The target was a pentapeptide repeat protein from Chlorogloeopsis fritschii.

Target sequence: MIEGILEGCNMEGASLRNAGLGDSTIGDTNLRNANLEGCSGEISMINVELTGAVGFRPSIVFAGYRKLTLPDGRFIADWQTEEI

Starting nanobody, numbered sequentially along the chain: QVQLVESGGGLVQAGGSLRLSCAASGRNWEFYAMGWFRQAPGKEREIVGAIDPVGRRTYYADSVRGRVTISRDYAQNTVYLQMNSLKPEDTAVYYCAARRGGYSSLEVLASDYQYWGQGTQVTVSS

Modelled complex:
Amino acid sequence: MIEGILEGCNMEGASLRNAGLGDSTIGDTNLRNANLEGCSGEISMINVELTGAVGFRPSIVFAGYRKLTLPDGRFIADWQTEEI
Amino acid sequence: QVQLVESGGGLVQAGGSLRLSCAASGRNWEFYAMGWFRQAPGKEREIVGAIDPVGRRTYYADSVRGRVTISRDYAQNTVYLQMNSLKPEDTAVYYCAARRGGYSSLEVLASDYQYWGQGTQVTVSS
Repeated sequence: MIEGILEGCNMEGASLRNAGLGDSTIGDTNLRNANLEGCSGEISMINVELTGAVGFRPSIVFAGYRKLTLPDGRFIADWQTEEI
Repeated sequence: QVQLVESGGGLVQAGGSLRLSCAASGRNWEFYAMGWFRQAPGKEREIVGAIDPVGRRTYYADSVRGRVTISRDYAQNTVYLQMNSLKPEDTAVYYCAARRGGYSSLEVLASDYQYWGQGTQVTVSS
């Protein structure tokens, strides 16, 4: 279970498969090509790179997001600018 | 250096408005929930309101609901408290606070906040 702030991590290619994320905040973190299949939780992501990640679902970030790069490479400034 | 610095307090007539600012520095506060608390003479410090890291959720205490608005300016690392329709009962020292922990839920207890400013006095005369 991840709780609190996960900040400044390089997790490119990491497996978070089936990880429990709680309602944490992930910030300034590289998740390129990471595996998010089966993750549980509703979290915030701020300045997070997901290009190429698998298993990402919009419900993962229902708590909110800012400066988010989606798995397809699209950049979203914040939750007010674009719903995903 | 980690710092939260409140400003904008002062003397105002009942029914008036005041905008408090909290300048935050020394780290990336974008990942933190921010709160405004107040403490009147002889009373315990109490929540006024809180805002989550992304600005999507806000909380306001019942005693101020409908009269205050919290907002954040991420470019300036500043949190604001706009107070309207002020009453003598709003007289207090107002504190900006930040909660580490990063949870999307908003916490309302002072003990849940780890970083505090030194406060700014608001005095509402009748």

Every complex described here was modeled, so the structures and binding outcomes are predictions rather than measurements.

The first variant changed the binder's Tyr32 to Ile and Gly101 to Ala. With these replacements, the target was predicted to be held more weakly. Tyr32 in CDR1 had rested against target Ile5, whereas Ile found no stable partner, and Ala101 in CDR3 only grazed the surface. Nearby, binder Glu30 lost target Ile46 and binder Phe31 lost target Ile5, suggesting that CDR1 had loosened. The starting design remained the baseline.

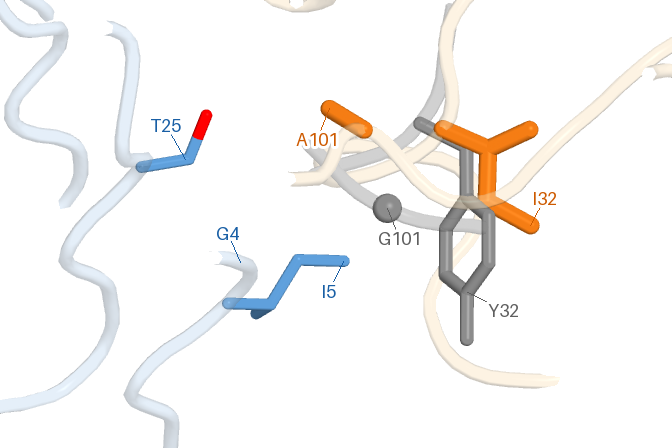
Binder Tyr32 to Ile and Gly101 to Ala, with old side chains in gray, new ones in orange, and target Gly4, Ile5 and Thr25 in blue. Each close-up shows one of several predicted models, with close polar atoms joined by dashes; a bond that most other predictions lack is treated as absent in the text.

The next variant paired Asn28 to Asp with Gly101 to Ala. Relative to the baseline, it seemed to leave predicted complex formation about the same. The new CDR1 carboxylate sat near the like charge of target Glu7, and binder Phe31 lost target Ile5, but binder Arg100 gained a salt bridge to Glu7. These effects may have canceled, with Ala101 still making only glancing contact. Neither replacement was kept.

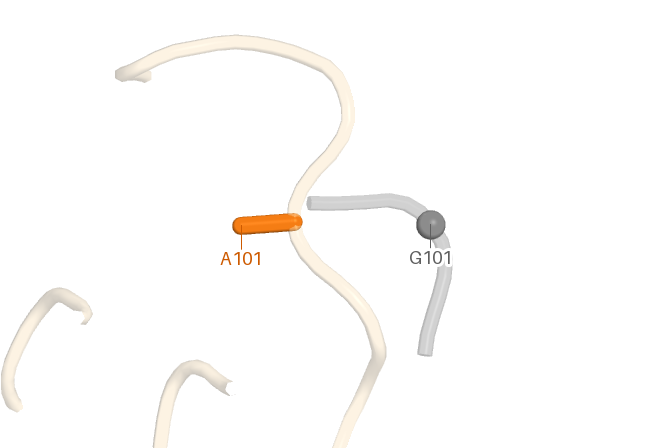
Binder Gly101 to Ala, with the old binder laid onto the new pose and no target residue close enough to draw.

Upon changing Arg56 to Trp and Gly101 to Lys, the modeled complex formed less readily. Arg56 in CDR2 had hydrogen-bonded to the backbone of target Phe62 while lying against target Trp79, and Trp kept only the packing. Lys101 reached target Ile5 and formed a salt bridge with target Glu7, but exposed salt bridges often contribute little, and this one may not have covered the loss.

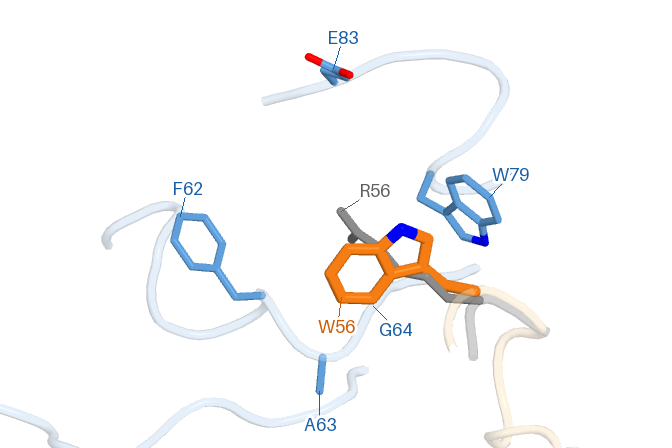
Binder Arg56 to Trp, near target Phe62, Ala63, Gly64 and Trp79.

With Phe31 to Tyr and Ser104 to Gly, the prediction was that the target would be held more weakly. The added hydroxyl let Tyr31 hydrogen-bond to target Asp28, but the ring left target Ile5. In CDR3, Gly104 gave up serine's packing and backbone hydrogen bond with target Asp23. Binder Tyr103 took over that bond and reached target Ala63, and binder Arg100 paired with target Glu7, yet these gains were apparently insufficient.

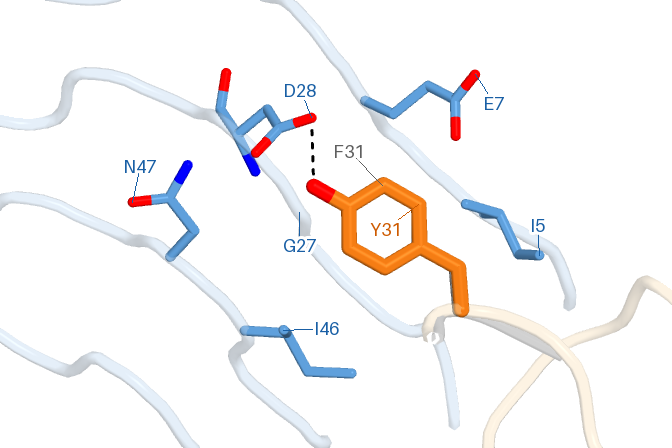
Binder Phe31 to Tyr, among target Ile5, Glu7, Gly27, Asp28 and Ile46.

Phe31 to Tyr was then combined with Ser104 to Arg. Compared with the baseline, this pair appeared to disfavor complex formation in the model. Tyr31 now kept all of phenylalanine's packing and still bonded to target Asp28. Arg104, however, lost target Asp23 and merely brushed target Glu42, despite its complementary charge. That made position 104 the likelier culprit, although a cost for burying the tyrosine hydroxyl could not be excluded.

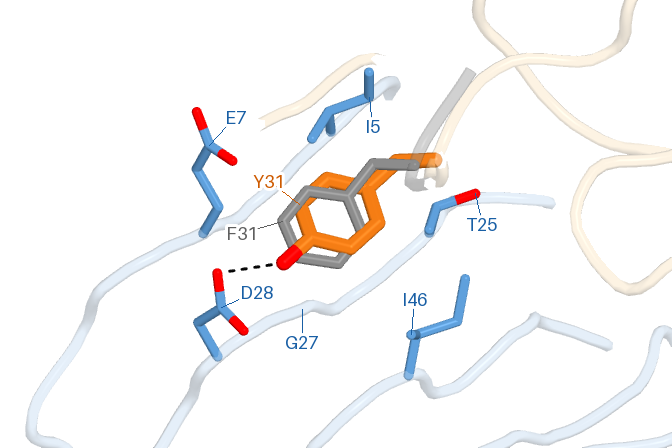
Binder Phe31 to Tyr, beside target Ile5, Glu7, Thr25, Asp28 and Ile46.

After Arg56 to Ala and Gly101 to Ile, the complex was predicted to form less readily. Ala56 still touched target Trp79 but could not donate a side-chain hydrogen bond to the backbone of target Phe62. Ile101 skimmed target Gly4 and Ile5, much as glycine had. Both a large and a small substitute had now lost the Phe62 bond, which pointed to a role for arginine's polar tip.

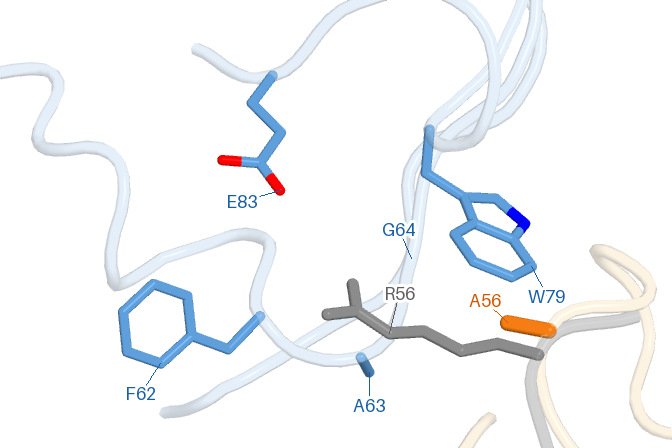
Binder Arg56 to Ala, near target Phe62, Ala63, Gly64 and Trp79.

Another variant carried Tyr103 to Asn and Asp112 to Asn, both in CDR3. With these adopted, the target was expected to be held more tightly. Tyr103 had lain against target Glu3 and Asp23. The smaller Asn hydrogen-bonded to target Thr25, Ser44 and the backbone of Ser24, used its own backbone to bond to Asp23, and packed against target Ile43 and Ala63. The backbones of binder Gly102 and Ser104 also engaged Asp23, and binder Phe31 reached Thr25.

An amide both donates and accepts hydrogen bonds, which plausibly suited this hydroxyl-rich patch. Asn112 had no stable contact, though removing a negative charge could have helped against an acidic target. Both replacements entered the baseline.

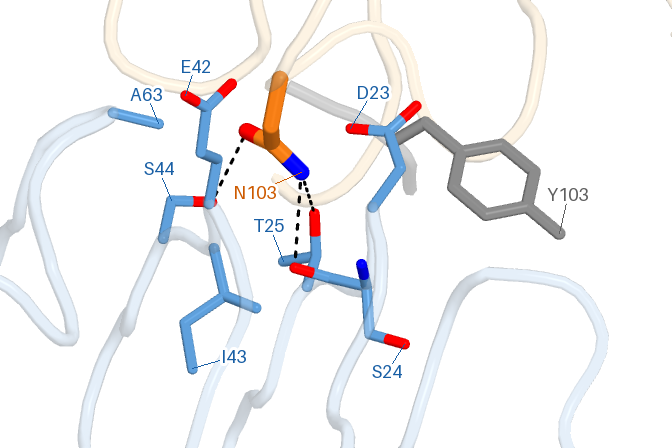
Binder Tyr103 to Asn, with the old binder laid onto the new pose, among target Asp23, Ser24, Thr25, Ser44 and Ala63.

Next came Phe31 to Leu with Asn103 to Tyr. Relative to the new baseline, they seemed to disfavor the modeled complex. Leu31 covered less of the surface than the ring had, losing target Thr25 and Asp28. Tyr103 kept only packing against target Ala63, and the neighboring binder backbone lost its bonds to target Asp23. Either loss could have accounted for the result.

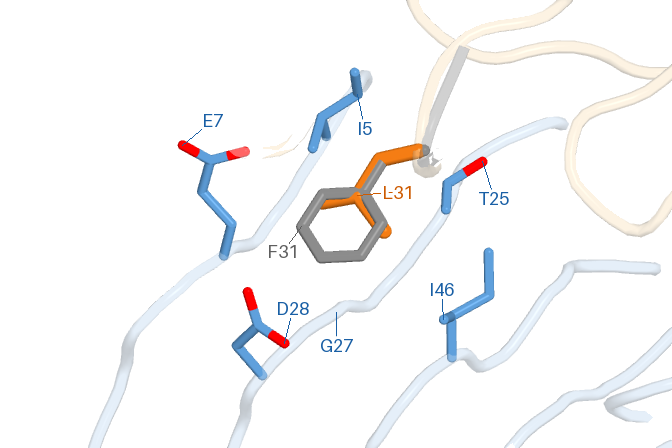
Binder Phe31 to Leu, among target Ile5, Glu7, Thr25, Gly27, Asp28 and Ile46.

Upon changing Ser104 to Thr and Gln114 to Glu, the computed complex formed more readily. Thr104 retained the backbone hydrogen bond to target Asp23 and the packing against target Glu42, but lacked serine's side-chain bond to Asp23. Position 114 in CDR3 had no lasting contact before or after. The contacts therefore did not explain the gain, although a beta-branched threonine might have steadied the loop. Both replacements were carried forward.

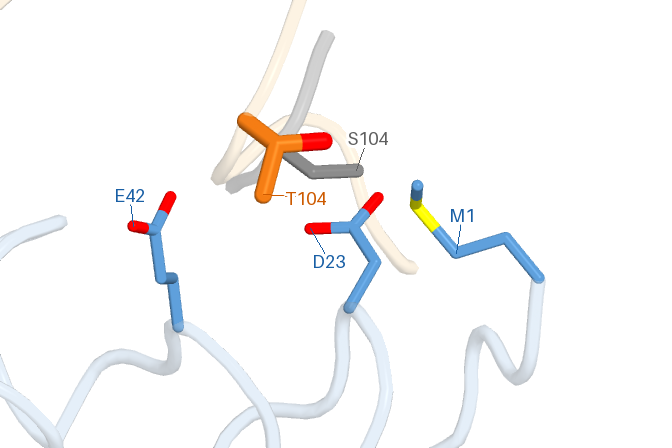
Binder Ser104 to Thr, beside target Met1, Asp23 and Glu42.

With Glu30 to Asp and Asn103 to Phe, the target was predicted to be held far more weakly. The shorter Asp30 preserved the salt bridges to target Arg66 and Lys67 and the packing on target Ile46. Phe103, with no polar side-chain group, made no stable contact at all. Binder Asn28, Tyr32 and Val54 lost contacts too, while binder Arg56 and Arg100 gained some. The missing hydrogen bonds at 103 looked like the main cause.

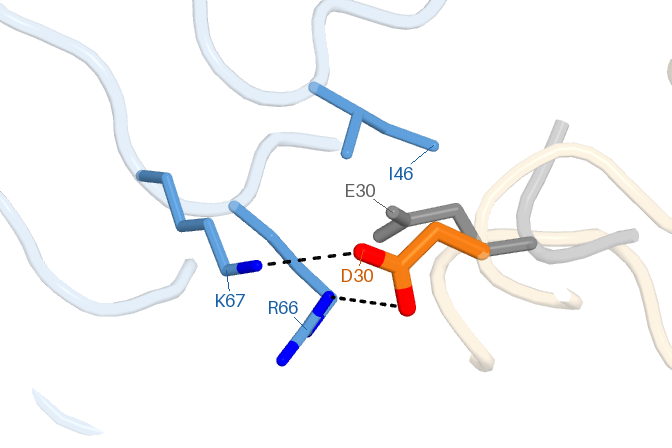
Binder Glu30 to Asp, near target Ile46, Arg66 and Lys67.

Phe31 to Leu and Asn103 to Tyr were then tried on the Thr104-containing baseline. Here they seemed to strongly disfavor predicted complex formation. Leu31 lost target Ile5 as well as Thr25 and Asp28, and Tyr103 only grazed target Asp23. Binder Tyr32, Gly102 and Thr104 each shed a contact, so both CDR1 and CDR3 appeared to have loosened.

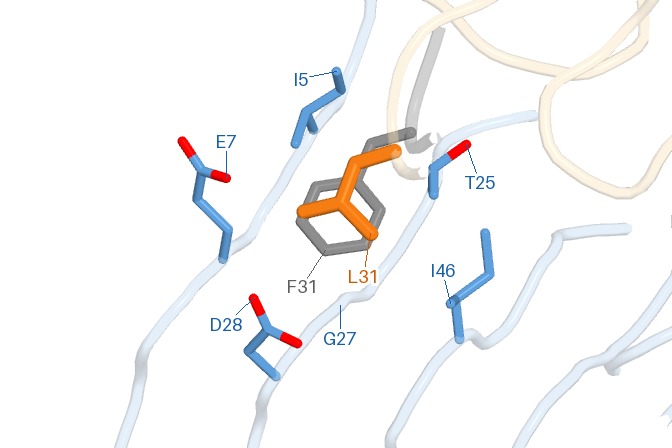
Binder Phe31 to Leu, near target Ile5, Glu7, Thr25, Asp28 and Ile46.

After Asn103 to Tyr and Thr104 to Ser, the modeled complex formed much less readily. Tyr103 lay against target Phe62 and Ala63 without any of asparagine's hydrogen bonds. Ser104 still bonded to target Asp23, but the backbone bonds to it from binder positions 102 to 104 were gone, and a new one from binder Gly101 to target Thr25 apparently did not compensate. Since Phe31, Asn112 and Glu114 were all retained, this variant showed the importance of 103 and 104 as a pair.

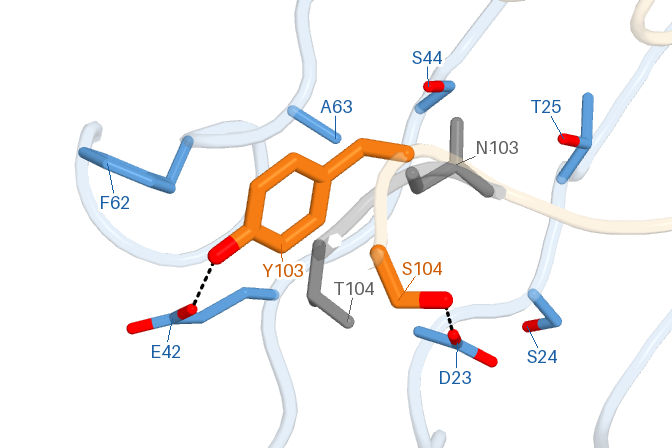
Binder Asn103 to Tyr and Thr104 to Ser, among target Asp23, Ser24, Thr25, Glu42, Phe62 and Ala63.

With Asn28 to Gly and Tyr32 to Asn, the target was expected to be held far more weakly. Binder Asn28 had been hydrogen-bonding to target Asp28, and glycine removed that bond while probably making CDR1 more flexible. Asn32, like Ile earlier, failed to stay on target Ile5, suggesting that a large ring was needed to reach it.

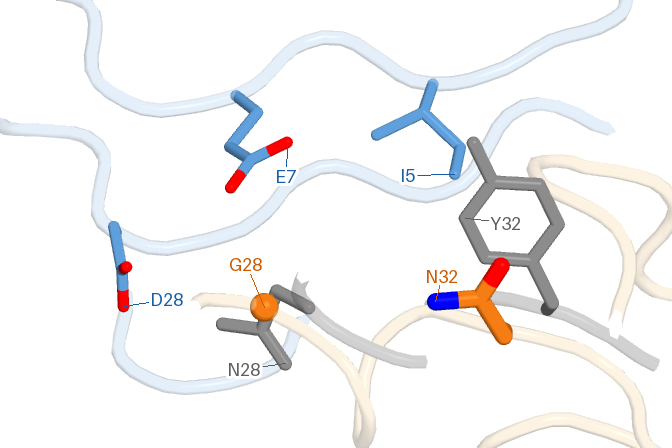
Binder Asn28 to Gly and Tyr32 to Asn, near target Ile5, Glu7 and Asp28.

A further variant combined Gly55 to Thr with Arg99 to Trp. Against the baseline, it seemed to strongly disfavor the predicted complex. Gly55 in CDR2 had only brushed target Trp79, and Arg99 in CDR3 had no stable target contact. The variant could not be placed reliably on the target, so its contacts offered no explanation. Threonine may have strained a turn that needed glycine, or tryptophan may have disturbed CDR3.

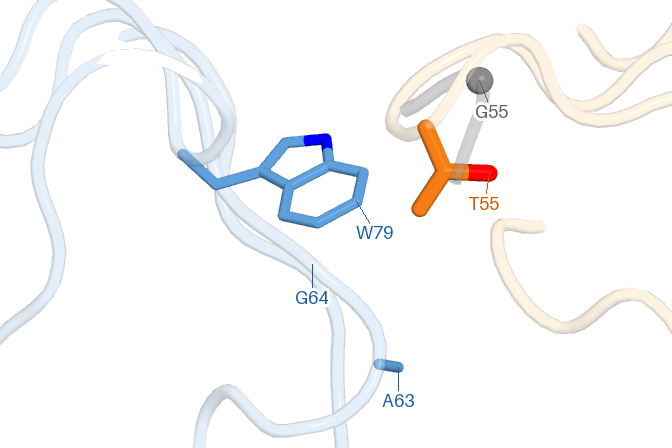
Binder Gly55 to Thr, near target Ala63, Gly64 and Trp79.

Upon changing Tyr32 to Trp and Val108 to Ser, the complex was predicted to form more readily. Trp32 packed against target Ile5 as tyrosine had, and its larger ring may have covered that hydrophobic side chain better. Position 108 in CDR3 had no stable contact in either form, though an indirect effect on the loop remained possible. Both replacements joined the baseline.

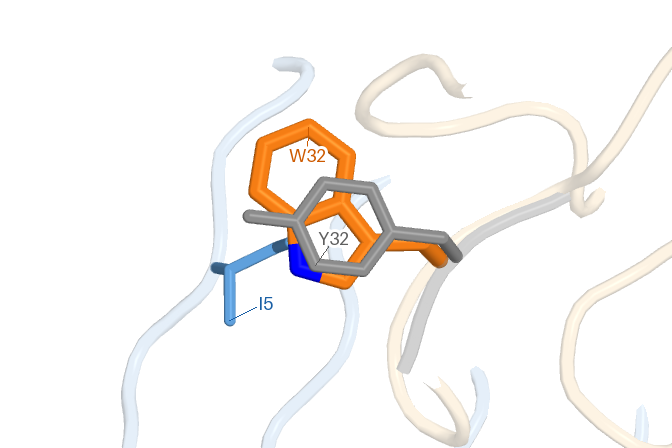
Binder Tyr32 to Trp, beside target Ile5.

With Phe31 to Gln and Arg56 to Ile, the model indicated that the target would be held far more weakly. Gln31 hydrogen-bonded to target Asp28 but gave up packing on target Glu7, Asp28 and Ile46. Ile56 stayed on target Trp79 without the bond to target Phe62, and binder Val54 slipped off Trp79. Binder Asn28 gained contact with Glu7, which probably could not offset the losses in both loops.

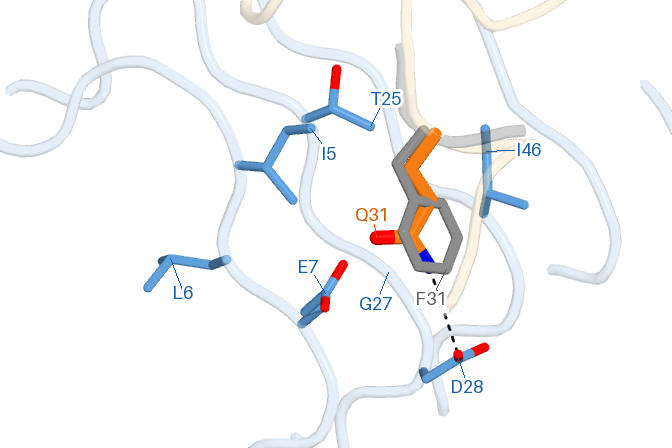
Binder Phe31 to Gln, among target Ile5, Glu7, Thr25, Gly27, Asp28 and Ile46.

The best design overall carried Tyr32 to Trp, Tyr103 to Asn, Ser104 to Thr, Val108 to Ser, Asp112 to Asn and Gln114 to Glu. It was predicted to bind far better than the starting design, with a confidently modeled interface.

Final sequence: QVQLVESGGGLVQAGGSLRLSCAASGRNWEFWAMGWFRQAPGKEREIVGAIDPVGRRTYYADSVRGRVTISRDYAQNTVYLQMNSLKPEDTAVYYCAARRGGNTSLESLASNYEYWGQGTQVTVSS

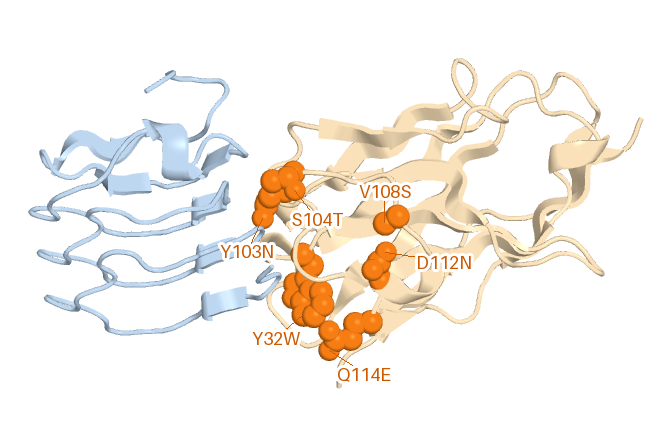
The whole final complex, with the target in pale blue, the binder in pale orange, and side chains that differ from the start as orange spheres.

Taken together, the predictions favored a compact polar tip on CDR3. Binder Asn103 bonded to target Ser24, Thr25 and Ser44, while the backbone of Gly102, Asn103 and Thr104 held target Asp23. In CDR1 they favored aromatic rings, with Phe31 spread across target Ile5, Gly27, Ile46 and their neighbors, and Trp32 on Ile5. An acidic residue at binder position 30 complemented target Arg66 and Lys67. In CDR2, hydrophobic Val54 lay on target Ile46, Gly64 to Arg66 and Trp79, and Arg56 supplied a donor for the Phe62 backbone. Framework Tyr74 rested on target Arg66, and CDR3 Arg100 on target Gly4 and Ile5.

The predictions argued against aromatics at binder position 103, Gly or Arg at 104, smaller nonaromatic residues at 32, replacing Phe31 or Arg56, and combining Thr55 with Trp99. Larger side chains at 101 brought no evident benefit. Because every variant changed a pair of residues, these single-position preferences remained inferences, and the least certain concerned 108, 112 and 114, which made no stable contact with the target.